Improving an antibody Fv against a TusA family sulfurtransferase

The target is a Streptomyces sulfurtransferase TusA family protein: MCAASPAASSDATAPDDSVRAVVDAGGEPWSRILVLLERRRCELPLGSVLELHSANPQVRSSVREWCRLTGSTLLAEEETGDVSAYRIKLPPPPVHGTPTPFPVPKPESP

The starting binder, with VH and VL each numbered sequentially: VH: EVQLVESGGGLVQPGGSLRLSCAASGFTLSSYIMVWVRQAPGKGLEWVAFITPSGSKKYYADTMKGRFTISRDNSKNTLYLQMNSLRAEDTAVYYCTRYEVFGNYLGVWGQGTLVTVSS VL: DIQMTQSPSSLSASVGDRVTITCSASSSVKNVYWYQQKPGKSPKPWIYRTSNLLSGVPSRFSGSGSGTDFTLTISSLQPEDFATYYCQHQEGNVFTFGQGTKVEIK

Co-folded model of the target and the binder:
Amino acid sequence: MCAASPAASSDATAPDDSVRAVVDAGGEPWSRILVLLERRRCELPLGSVLELHSANPQVRSSVREWCRLTGSTLLAEEETGDVSAYRIKLPPPPVHGTPTPFPVPKPESP
Amino acid sequence: EVQLVESGGGLVQPGGSLRLSCAASGFTLSSYIMVWVRQAPGKGLEWVAFITPSGSKKYYADTMKGRFTISRDNSKNTLYLQMNSLRAEDTAVYYCTRYEVFGNYLGVWGQGTLVTVSS
Amino acid sequence: DIQMTQSPSSLSASVGDRVTITCSASSSVKNVYWYQQKPGKSPKPWIYRTSNLLSGVPSRFSGSGSGTDFTLTISSLQPEDFATYYCQHQEGNVFTFGQGTKVEIK
């Protein structure tokens, strides 16, 4: 978890679904992809769109579940050969005092 | 606006080497799969190589495998094709292209750079 | 690998004619893609996923087909349609192009 990351820029909330970052994970297993995704989520403004590329067919269900658990939206999914691309919109900034986008509520954080 | 500009083509003898560059402008190269396609004079289009946004995966047409290397320097917004052990049949215009993954087509093409392999 | 064969190799037609270009795959494919190339220029994407026109492509163009047989049709040929048209298929990470069809205006 990146609860201590610097505050995201409020003006970086995208007015459309333009991709702010691409995570190209190659053939990495889900355990590694999760680390990469969480790092990028911590670095990007909330509500940003990111795109994951993975050549590991085993991770499709994990990507879908991660989106559900984090409150992210899977905007699009496409394949090109053995590479799958997932376009993911991160949740909007939390309202003060509400649970984080994670499935297990945690104390209010930045 | 969105542009791809190839360079580095020229005349080279059989067995020689050449490195092509493709400068991208108007978009962030690291967000895209990139593809090289070539066209021999008066002939059709032929796929050469494919590289993922970070370079984590690279794929080549069988006839280029082992001789050609696709690479990218995302900090310079530039794509490369290293061509070794060149043969006469490698004479072609080489195009740098941007692959549109959410449509599966080659959406942006450079003007091409001519490579001539002759003795 | 899958071969893509276009027919005819070239054709000559008058302004206003209906023109049909065919693309045959050596085995069944899900979709084909079309590119237009004018002399001295790089190719442009024209039709994706068999029948969807790219932005800016005139409505006189259409694509159709399934299995092994695909077509590009120009309903009323215009002088600016003079070009070579390539069909293309992608299987996995391998791109295969047809040899091209050159369209000339009489």
């Amino acid at each position: 978890m990146c609860a201590a990351s610097p505050a995201a820029s409020s003006d970086a909330t995208a007015p459309d679904d333009s991709v702010r970052a691409v995570v190209d994970a190659g053939g990495e297993p889900w355990s590694r992809i999760l680390v990469l995704l969480e790092r990028r989520r911590c670095e990007l403004p909330l509500g940003s769109v990111l795109e994951l590329h993975s050549a590991n067919p085993q991770v499709r269900s994990s990507v879908r579940e991660w989106c559900r658990l984090t409150g992210s939206t899977l905007l699009a999914e496409e394949e090109t050969g053995d590479v799958s691309a997932y376009r993911i919109k991160l949740p909007p900034p939390p309202v003060h005092g509400t649970p984080t986008p994670f499935p297990v509520p945690k104390p209010e954080s930045p | 606006e969105v542009q791809l500009v190839e360079s580095g083509g020229g005349l080279v003898q059989p067995g020689g080497s050449l490195r092509l560059s493709c400068a991208a402008s108007g978009f962030t190269l690291s967000s895209y799969i990139m593809v090289w396609v070539r066209q021999a004079p008066g002939k059709g289009l032929e796929w050469v190589a494919f590289i993922t946004p970070s370079g984590s995966k690279k794929y080549y047409a069988d006839t280029m495998k082992g001789r050609f290397t696709i690479s990218r320097d995302n900090s310079k917004n530039t794509l490369y094709l290293q061509m070794n052990s060149l043969r006469a049949e490698d004479t072609a215009v080489y195009y740098c292209t941007r692959y549109e993954v959410f449509g599966n087509y080659l959406g942006v093409w450079g003007q091409g750079t001519l490579v001539t392999v002759s003795s | 690998d899958i071969q893509m064969t276009q027919s005819p190799s070239s054709l000559s037609a008058s302004v206003g004619d209906r023109v049909t270009i065919t693309c045959s795959a050596s085995s069944s494919v899900k979709n084909v893609y079309w590119y237009q190339q004018k002399p001295g220029k790089s190719p442009k994407p024209w039709i994706y996923r068999t029948s969807n026109l790219l932005s800016g492509v005139p409505s006189r163009f259409s694509g159709s087909g399934s299995g092994t047989d695909f077509t590009l049709t120009i309903s009323s040929l215009q002088p600016e349609d003079f070009a070579t048209y390539y069909c293309q298929h992608q299987e996995g990470n391998v791109f295969t192009f047809g040899q091209g069809t050159k369209v000339e205006i009489k």

Every structure and binding effect described here is predicted, not measured.

1. Problem: Estimate whether VL N93K improves, impairs or maintains binding. Solution: It likely impairs it. In CDR-L3, the asparagine hydrogen-bonds to target loop residue D82, whereas lysine only grazes target G81. A positive charge near an aspartate does not guarantee a salt bridge. The starting design remains the reference, the best design so far.

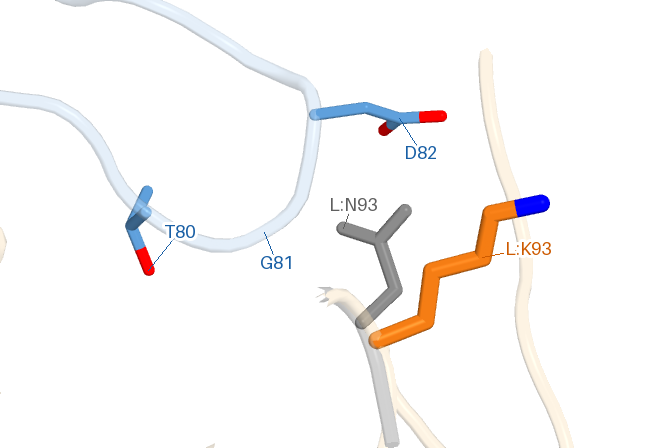
VL N93K beside target T80, G81 and D82, with the old side chain gray, the new one orange and target residues blue. Each close-up shows one of several predicted models, with close polar atoms joined by dashes; the discussion ignores those that don't recur across predictions.

2. Problem: What would you expect from VH S30T+S56F+F102T? Solution: Expect much weaker binding. VH S30 only brushes target V22, but VH S56 hydrogen-bonds to target D24, and F102 in CDR-H3 lies across target strand residues E51, A76, E77, E78, A85 and R87. The variant cannot be placed reliably. Threonine probably cannot cover that broad patch, though this round does not separate the three substitutions.

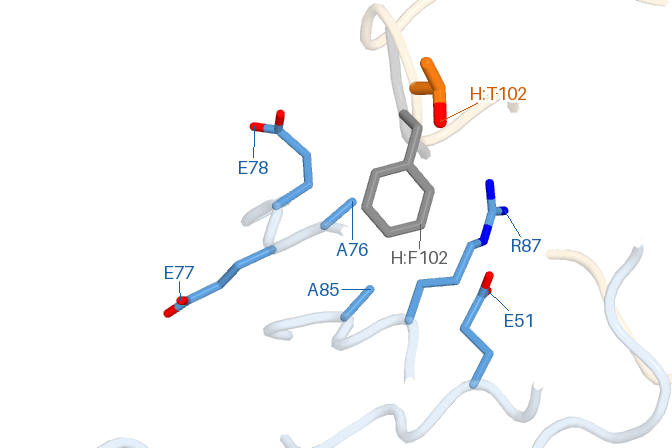
VH F102T, overlaid on the reference pose, with target E51, A76, E77, E78, A85 and R87.

3. Problem: Would VH V101N help or hurt the binder's grip? Solution: It is predicted to hurt badly. This CDR-H3 valine rests against target T80 and A85, and with asparagine no dependable binding arrangement emerges. The two side chains are similar in size, so the likely cost is burying a polar amide where a nonpolar group fits.

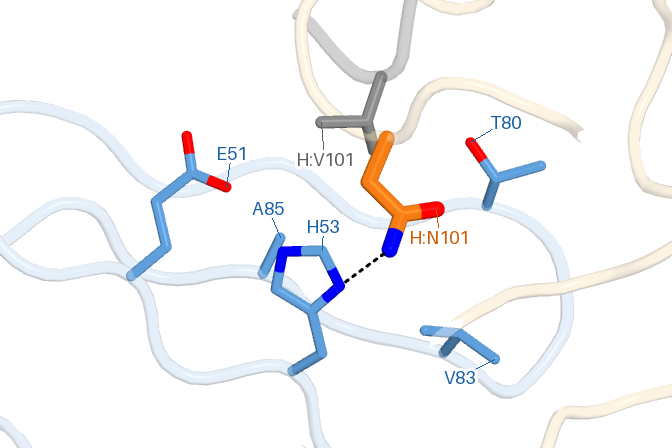
VH V101N with target E51, H53, T80, V83 and A85.

4. Problem: Which direction does binding move with VH Y59W+F102V + VL G92K? Solution: Sharply downward, by prediction. In the reference, VH Y59 hydrogen-bonds to target D82, VH F102 covers the strand patch, and VL G92 makes a backbone-to-backbone hydrogen bond with target G81. The variant's placement is uncertain, and any of the three substitutions could be responsible.

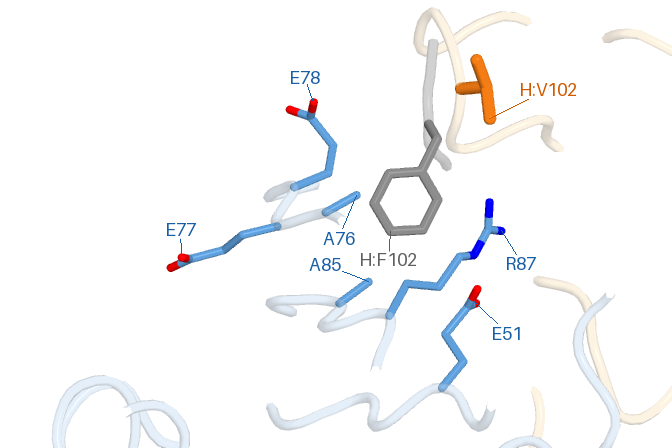
VH F102V, overlaid on the reference pose, with target E51, A76, E77, E78, A85 and R87.

5. Problem: Our budget covers only variants that improve binding. Does VH S54G+K57N qualify? Solution: It doesn't; predicted binding is about flat. In CDR-H2, glycine keeps the backbone hydrogen bond to target D24 but loses serine's side-chain bond and packing. Asparagine settles against target V83, where lysine only skimmed target G27 and A55. VH G55 and S56 gain bonds to target D24, while VH Y59 loses its bond to target D82. Gains and losses seem to cancel, and the reference stays.

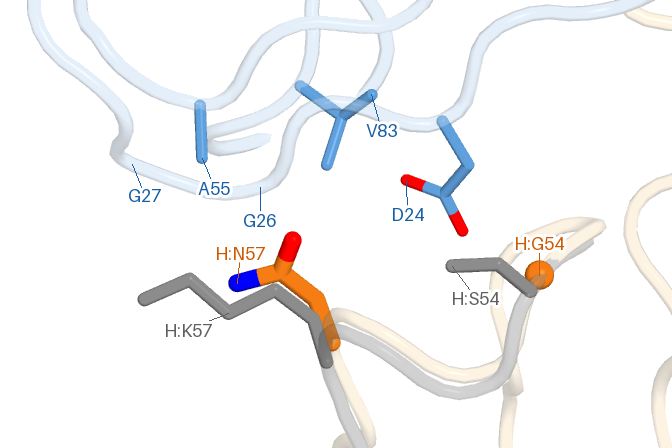
VH S54G+K57N with target D24, G26, G27, A55 and V83.

6. Problem: Estimate whether VH N104A improves, impairs or maintains binding. Solution: It likely impairs it. The CDR-H3 asparagine leans on target E78 and hydrogen-bonds to the backbone of target E79. Alanine, apparently too short to reach, makes no lasting contact. VH I33 also loses its packing against target H53.

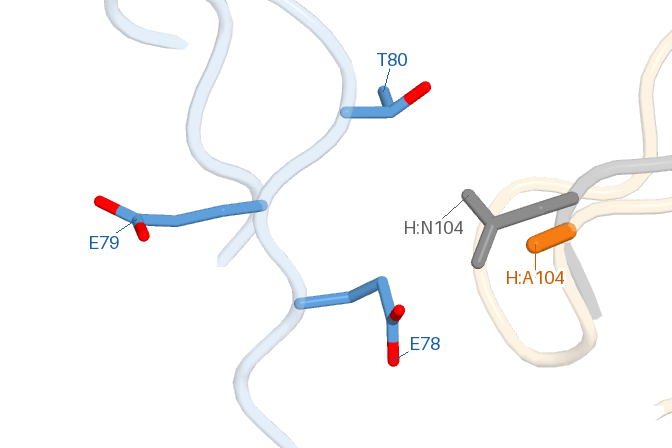
VH N104A with target E78, E79 and T80.

7. Problem: What would you expect from VH S31N + VL F95W? Solution: Expect stronger binding, probably. In CDR-H1, serine hardly reaches target V22, while asparagine packs against target A21 and V22 and hydrogen-bonds to the latter's backbone. An amide suits an exposed strand backbone, which may explain the gain. VL position 95 has no consistent target contact before or after, but an indirect contribution remains possible. Both substitutions enter the new reference.

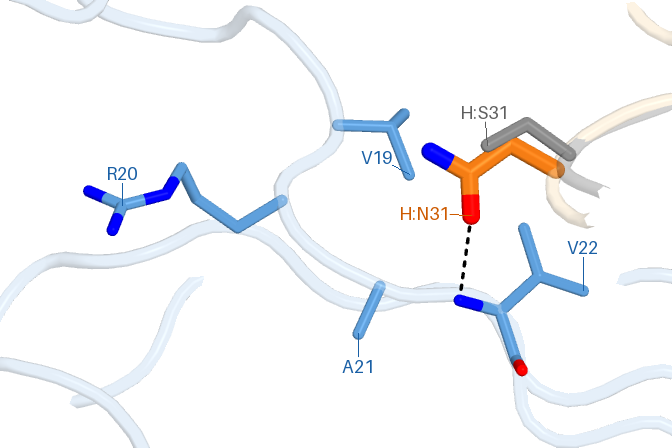
VH S31N with target V19, R20, A21 and V22.

8. Problem: Would VH S56T+Y99F + VL Q90W help or hurt the grip? Solution: It would hurt, according to the prediction. Three hydrogen bonds disappear: VH S56 to target D24, and both VH Y99 and VL Q90 to target T80. Both new rings pack against that threonine, the tryptophan also against target G81. VH N104 gains bonds to target E78 and T80, and VH F102 reaches target Y86, but VH I33 leaves target H53. The new contacts apparently do not repay the losses.

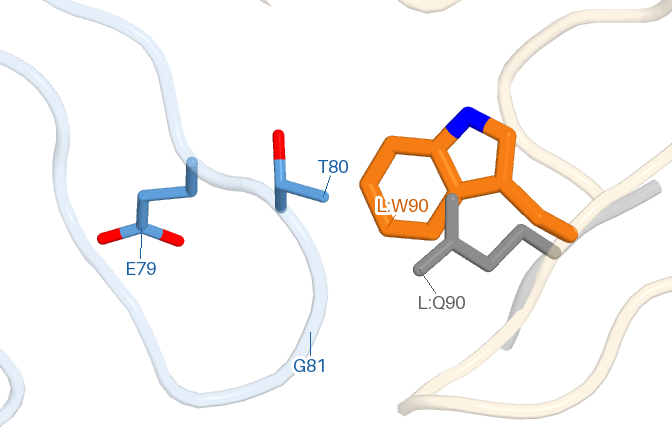
VL Q90W with target E79, T80 and G81.

9. Problem: Which direction does binding move with VH Y99N + VL G92L? Solution: Predicted binding falls steeply. VH Y99 offers target T80 both packing and a hydrogen bond, while VL G92 only brushes target G81 in the current reference. The variant yields no trustworthy complex. Asparagine may be too short, leucine too bulky, or both.

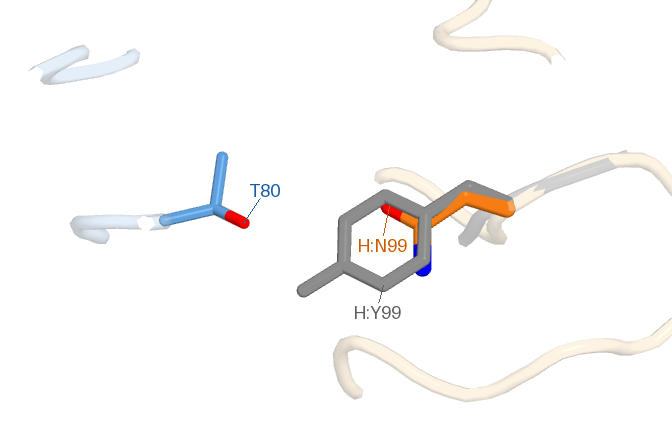
VH Y99N, overlaid on the reference pose, with target T80.

10. Problem: With a budget only for improvements, does VH F102N qualify? Solution: It doesn't; predicted binding drops greatly, and no clear binding arrangement remains. This round isolates the phenylalanine that spans the target's strands from E51 to R87. Although several of those residues are charged, their carbon stems and the neighboring alanines probably favor a broad ring over a small amide. That also fits rounds 2 and 4.

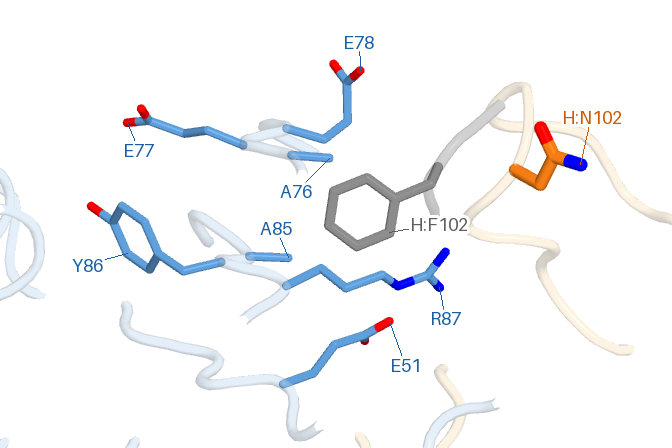
VH F102N, overlaid on the reference pose, with target E51, A76, E77, E78, A85, Y86 and R87.

11. Problem: Estimate whether VL N93S improves, impairs or maintains binding. Solution: It likely maintains it, and the reference stays. The asparagine's hydrogen bond, now to the backbone of target D82, gives way to a glancing contact with target G81, while VH F102 picks up target Y86. Since serine loses the bond without evident cost, lysine's penalty in round 1 may reflect its length or charge, though the reference differed then.

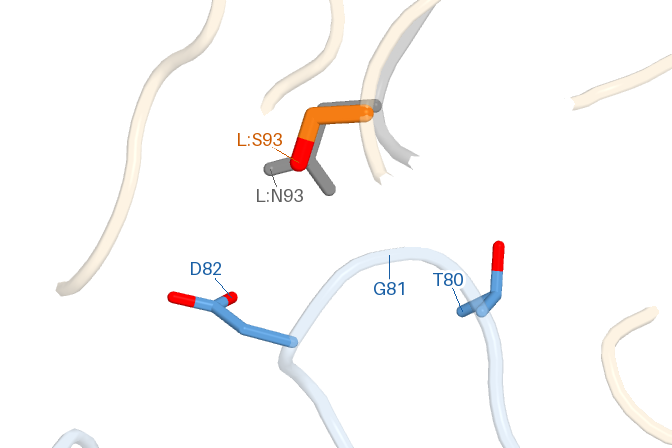
VL N93S with target T80, G81 and D82.

12. Problem: What would you expect from VL G92A? Solution: Expect weaker binding, most likely. Glycine and alanine both just graze target G81, so the visible changes lie elsewhere in CDR-L3: VL N93 gains packing against target G81, but VL Q90 loses its hydrogen bond to target T80. Even one methyl group may shift this loop.

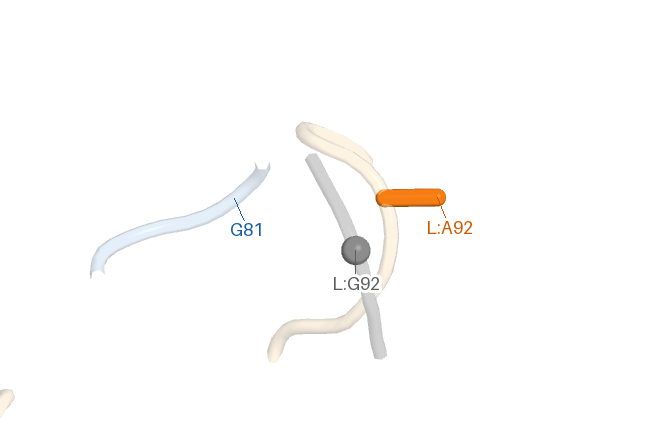
VL G92A with target G81.

13. Problem: Would VL G92Y help or hurt the grip? Solution: It is expected to hurt severely. Tyrosine gains a backbone-to-backbone hydrogen bond with target G81, and VH F50 now meets target T80, yet the bond from VL Q90 to target T80 disappears again. These contacts do not explain the size of the drop. The loop may need a shape that glycine adopts most easily.

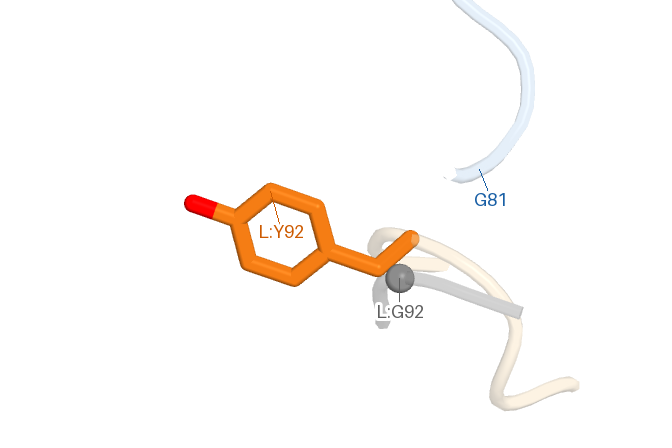
VL G92Y with target G81.

14. Problem: Which direction does binding move with VH I33V + VL G92T? Solution: Far downward in the prediction, with no convincing placement. Valine shortens the CDR-H1 isoleucine that rests on target H53, and threonine adds a branched side chain beside target G81. The previous two rounds make the lost glycine a suspect, but the valine's share is unknown.

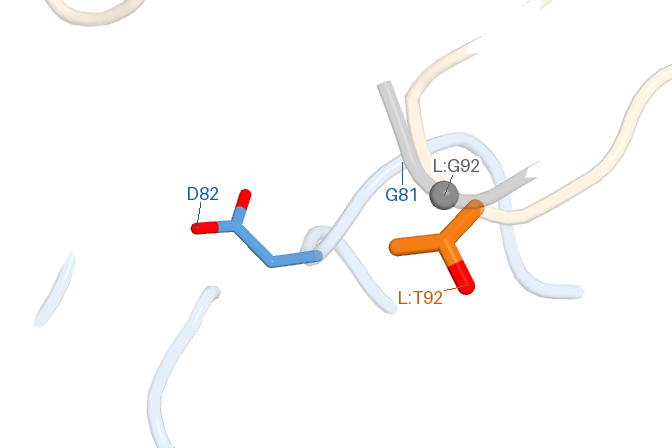
VL G92T with target G81 and D82.

15. Problem: If we can pay only for better binding, does VH S30Q+T52I qualify? Solution: It doesn't; computed binding is far weaker, and the complex is unresolved. VH S30 scarcely meets target V22, whereas VH T52 hydrogen-bonds to target D24. Isoleucine has no hydroxyl to offer that carboxylate, which is the likelier cause, although neither substitution is tried alone.

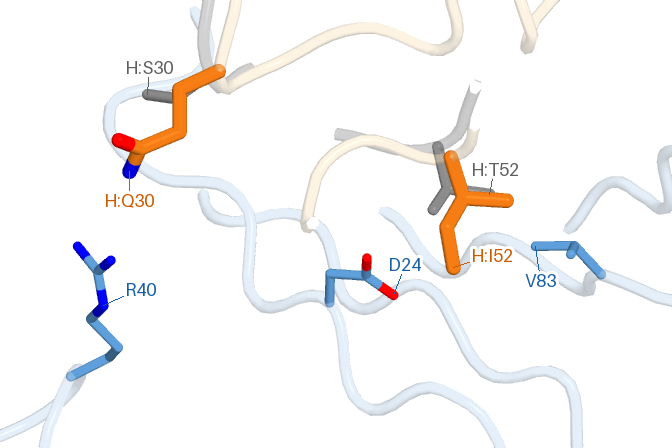
VH S30Q+T52I with target D24, R40 and V83.

16. Problem: Estimate whether VH F50W improves, impairs or maintains binding. Solution: It likely improves it greatly. The CDR-H2 phenylalanine makes no lasting target contact, whereas tryptophan reaches target T80 and V83. VH Y59 also gains packing against target D82, and VL N93 against target G81. The larger ring plausibly fills a gap beside the target's turn. This variant becomes the reference.

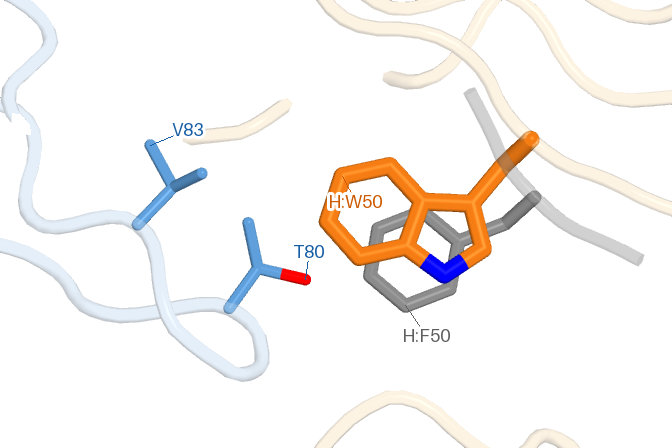
VH F50W with target T80 and V83.

17. Problem: What would you expect from VH G55S+K57L+N104L? Solution: Expect stronger binding, probably. VH position 55 still only grazes target D24, and VH L57 trades lysine's packing against target A55 for light contact with target A55 and V83. VH L104 loses the bond to target E79 but, unlike alanine in round 6, stays packed against target E78, suggesting that reach matters more than polarity there. VH S54 gains a bond to the backbone of target D24, while VL N93 loses its packing against target G81. The contacts do not clearly explain the gain, and all three substitutions are carried forward together.

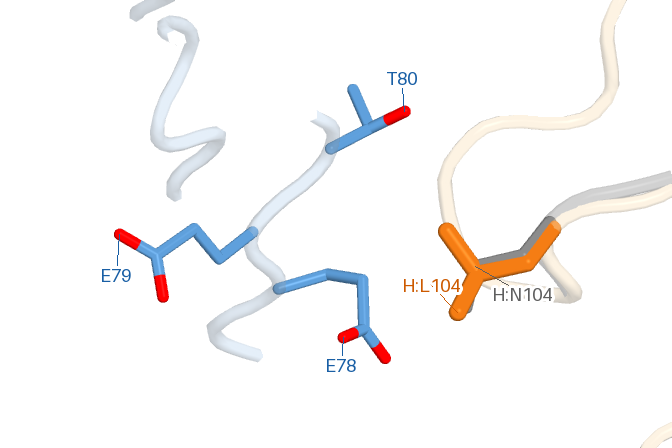
VH N104L with target E78, E79 and T80.

18. Problem: Would VH Y99D help or hurt the grip? Solution: It is predicted to hurt greatly, leaving no reliable complex. Aspartate removes the ring and hydroxyl that engage target T80, and brings negative charge toward an acidic stretch. Lost reach would also fit the asparagine in round 9. The reference stays.

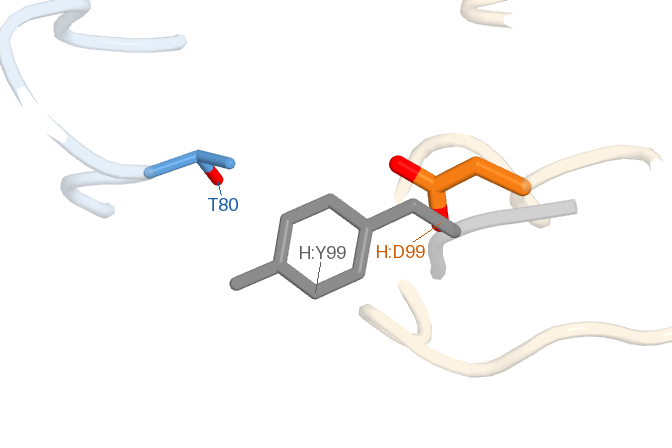
VH Y99D with target T80.

The best design comes from round 17. It carries VH S31N+F50W+G55S+K57L+N104L + VL F95W, has a confidently modelled interface, and is predicted to bind far better than the start: VH: EVQLVESGGGLVQPGGSLRLSCAASGFTLSNYIMVWVRQAPGKGLEWVAWITPSSSLKYYADTMKGRFTISRDNSKNTLYLQMNSLRAEDTAVYYCTRYEVFGLYLGVWGQGTLVTVSS VL: DIQMTQSPSSLSASVGDRVTITCSASSSVKNVYWYQQKPGKSPKPWIYRTSNLLSGVPSRFSGSGSGTDFTLTISSLQPEDFATYYCQHQEGNVWTFGQGTKVEIK

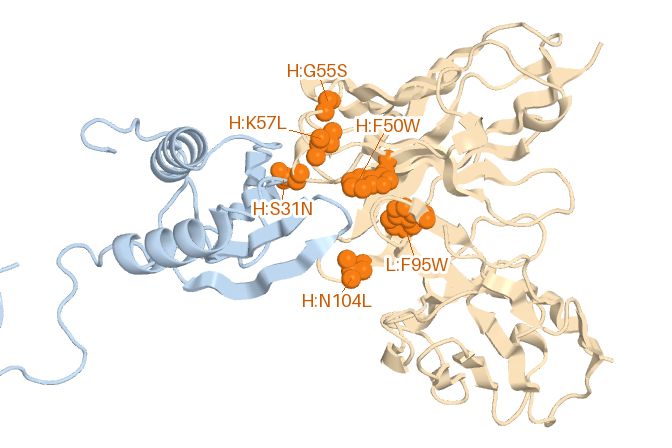
The final complex, with the target pale blue, the binder pale orange and side chains that differ from the start as orange spheres.

What, then, does this target want? On its strands, the predictions favor nonpolar cover: a broad ring at VH F102, valine at VH 101, and enough length at VH 104 to reach target E78. Around the target's T80 to V83 turn, they favor tryptophan at VH 50, the clearest single gain, with VH Y99 and VL Q90 hydrogen-bonding to target T80 and glycine at VL 92. Target D24 is met by the hydroxyls of VH T52, S54 and S56, and the target V22 backbone by VH N31, although the evidence for these comes from combined substitutions.

The predictions argue against small polar replacements for VH Y99, V101 or F102, alanine at VH 104, lysine at VL 93, and every side chain tried at VL 92. They favor keeping the central rings and hydrogen bonds while extending nearby side chains that fall short of the target.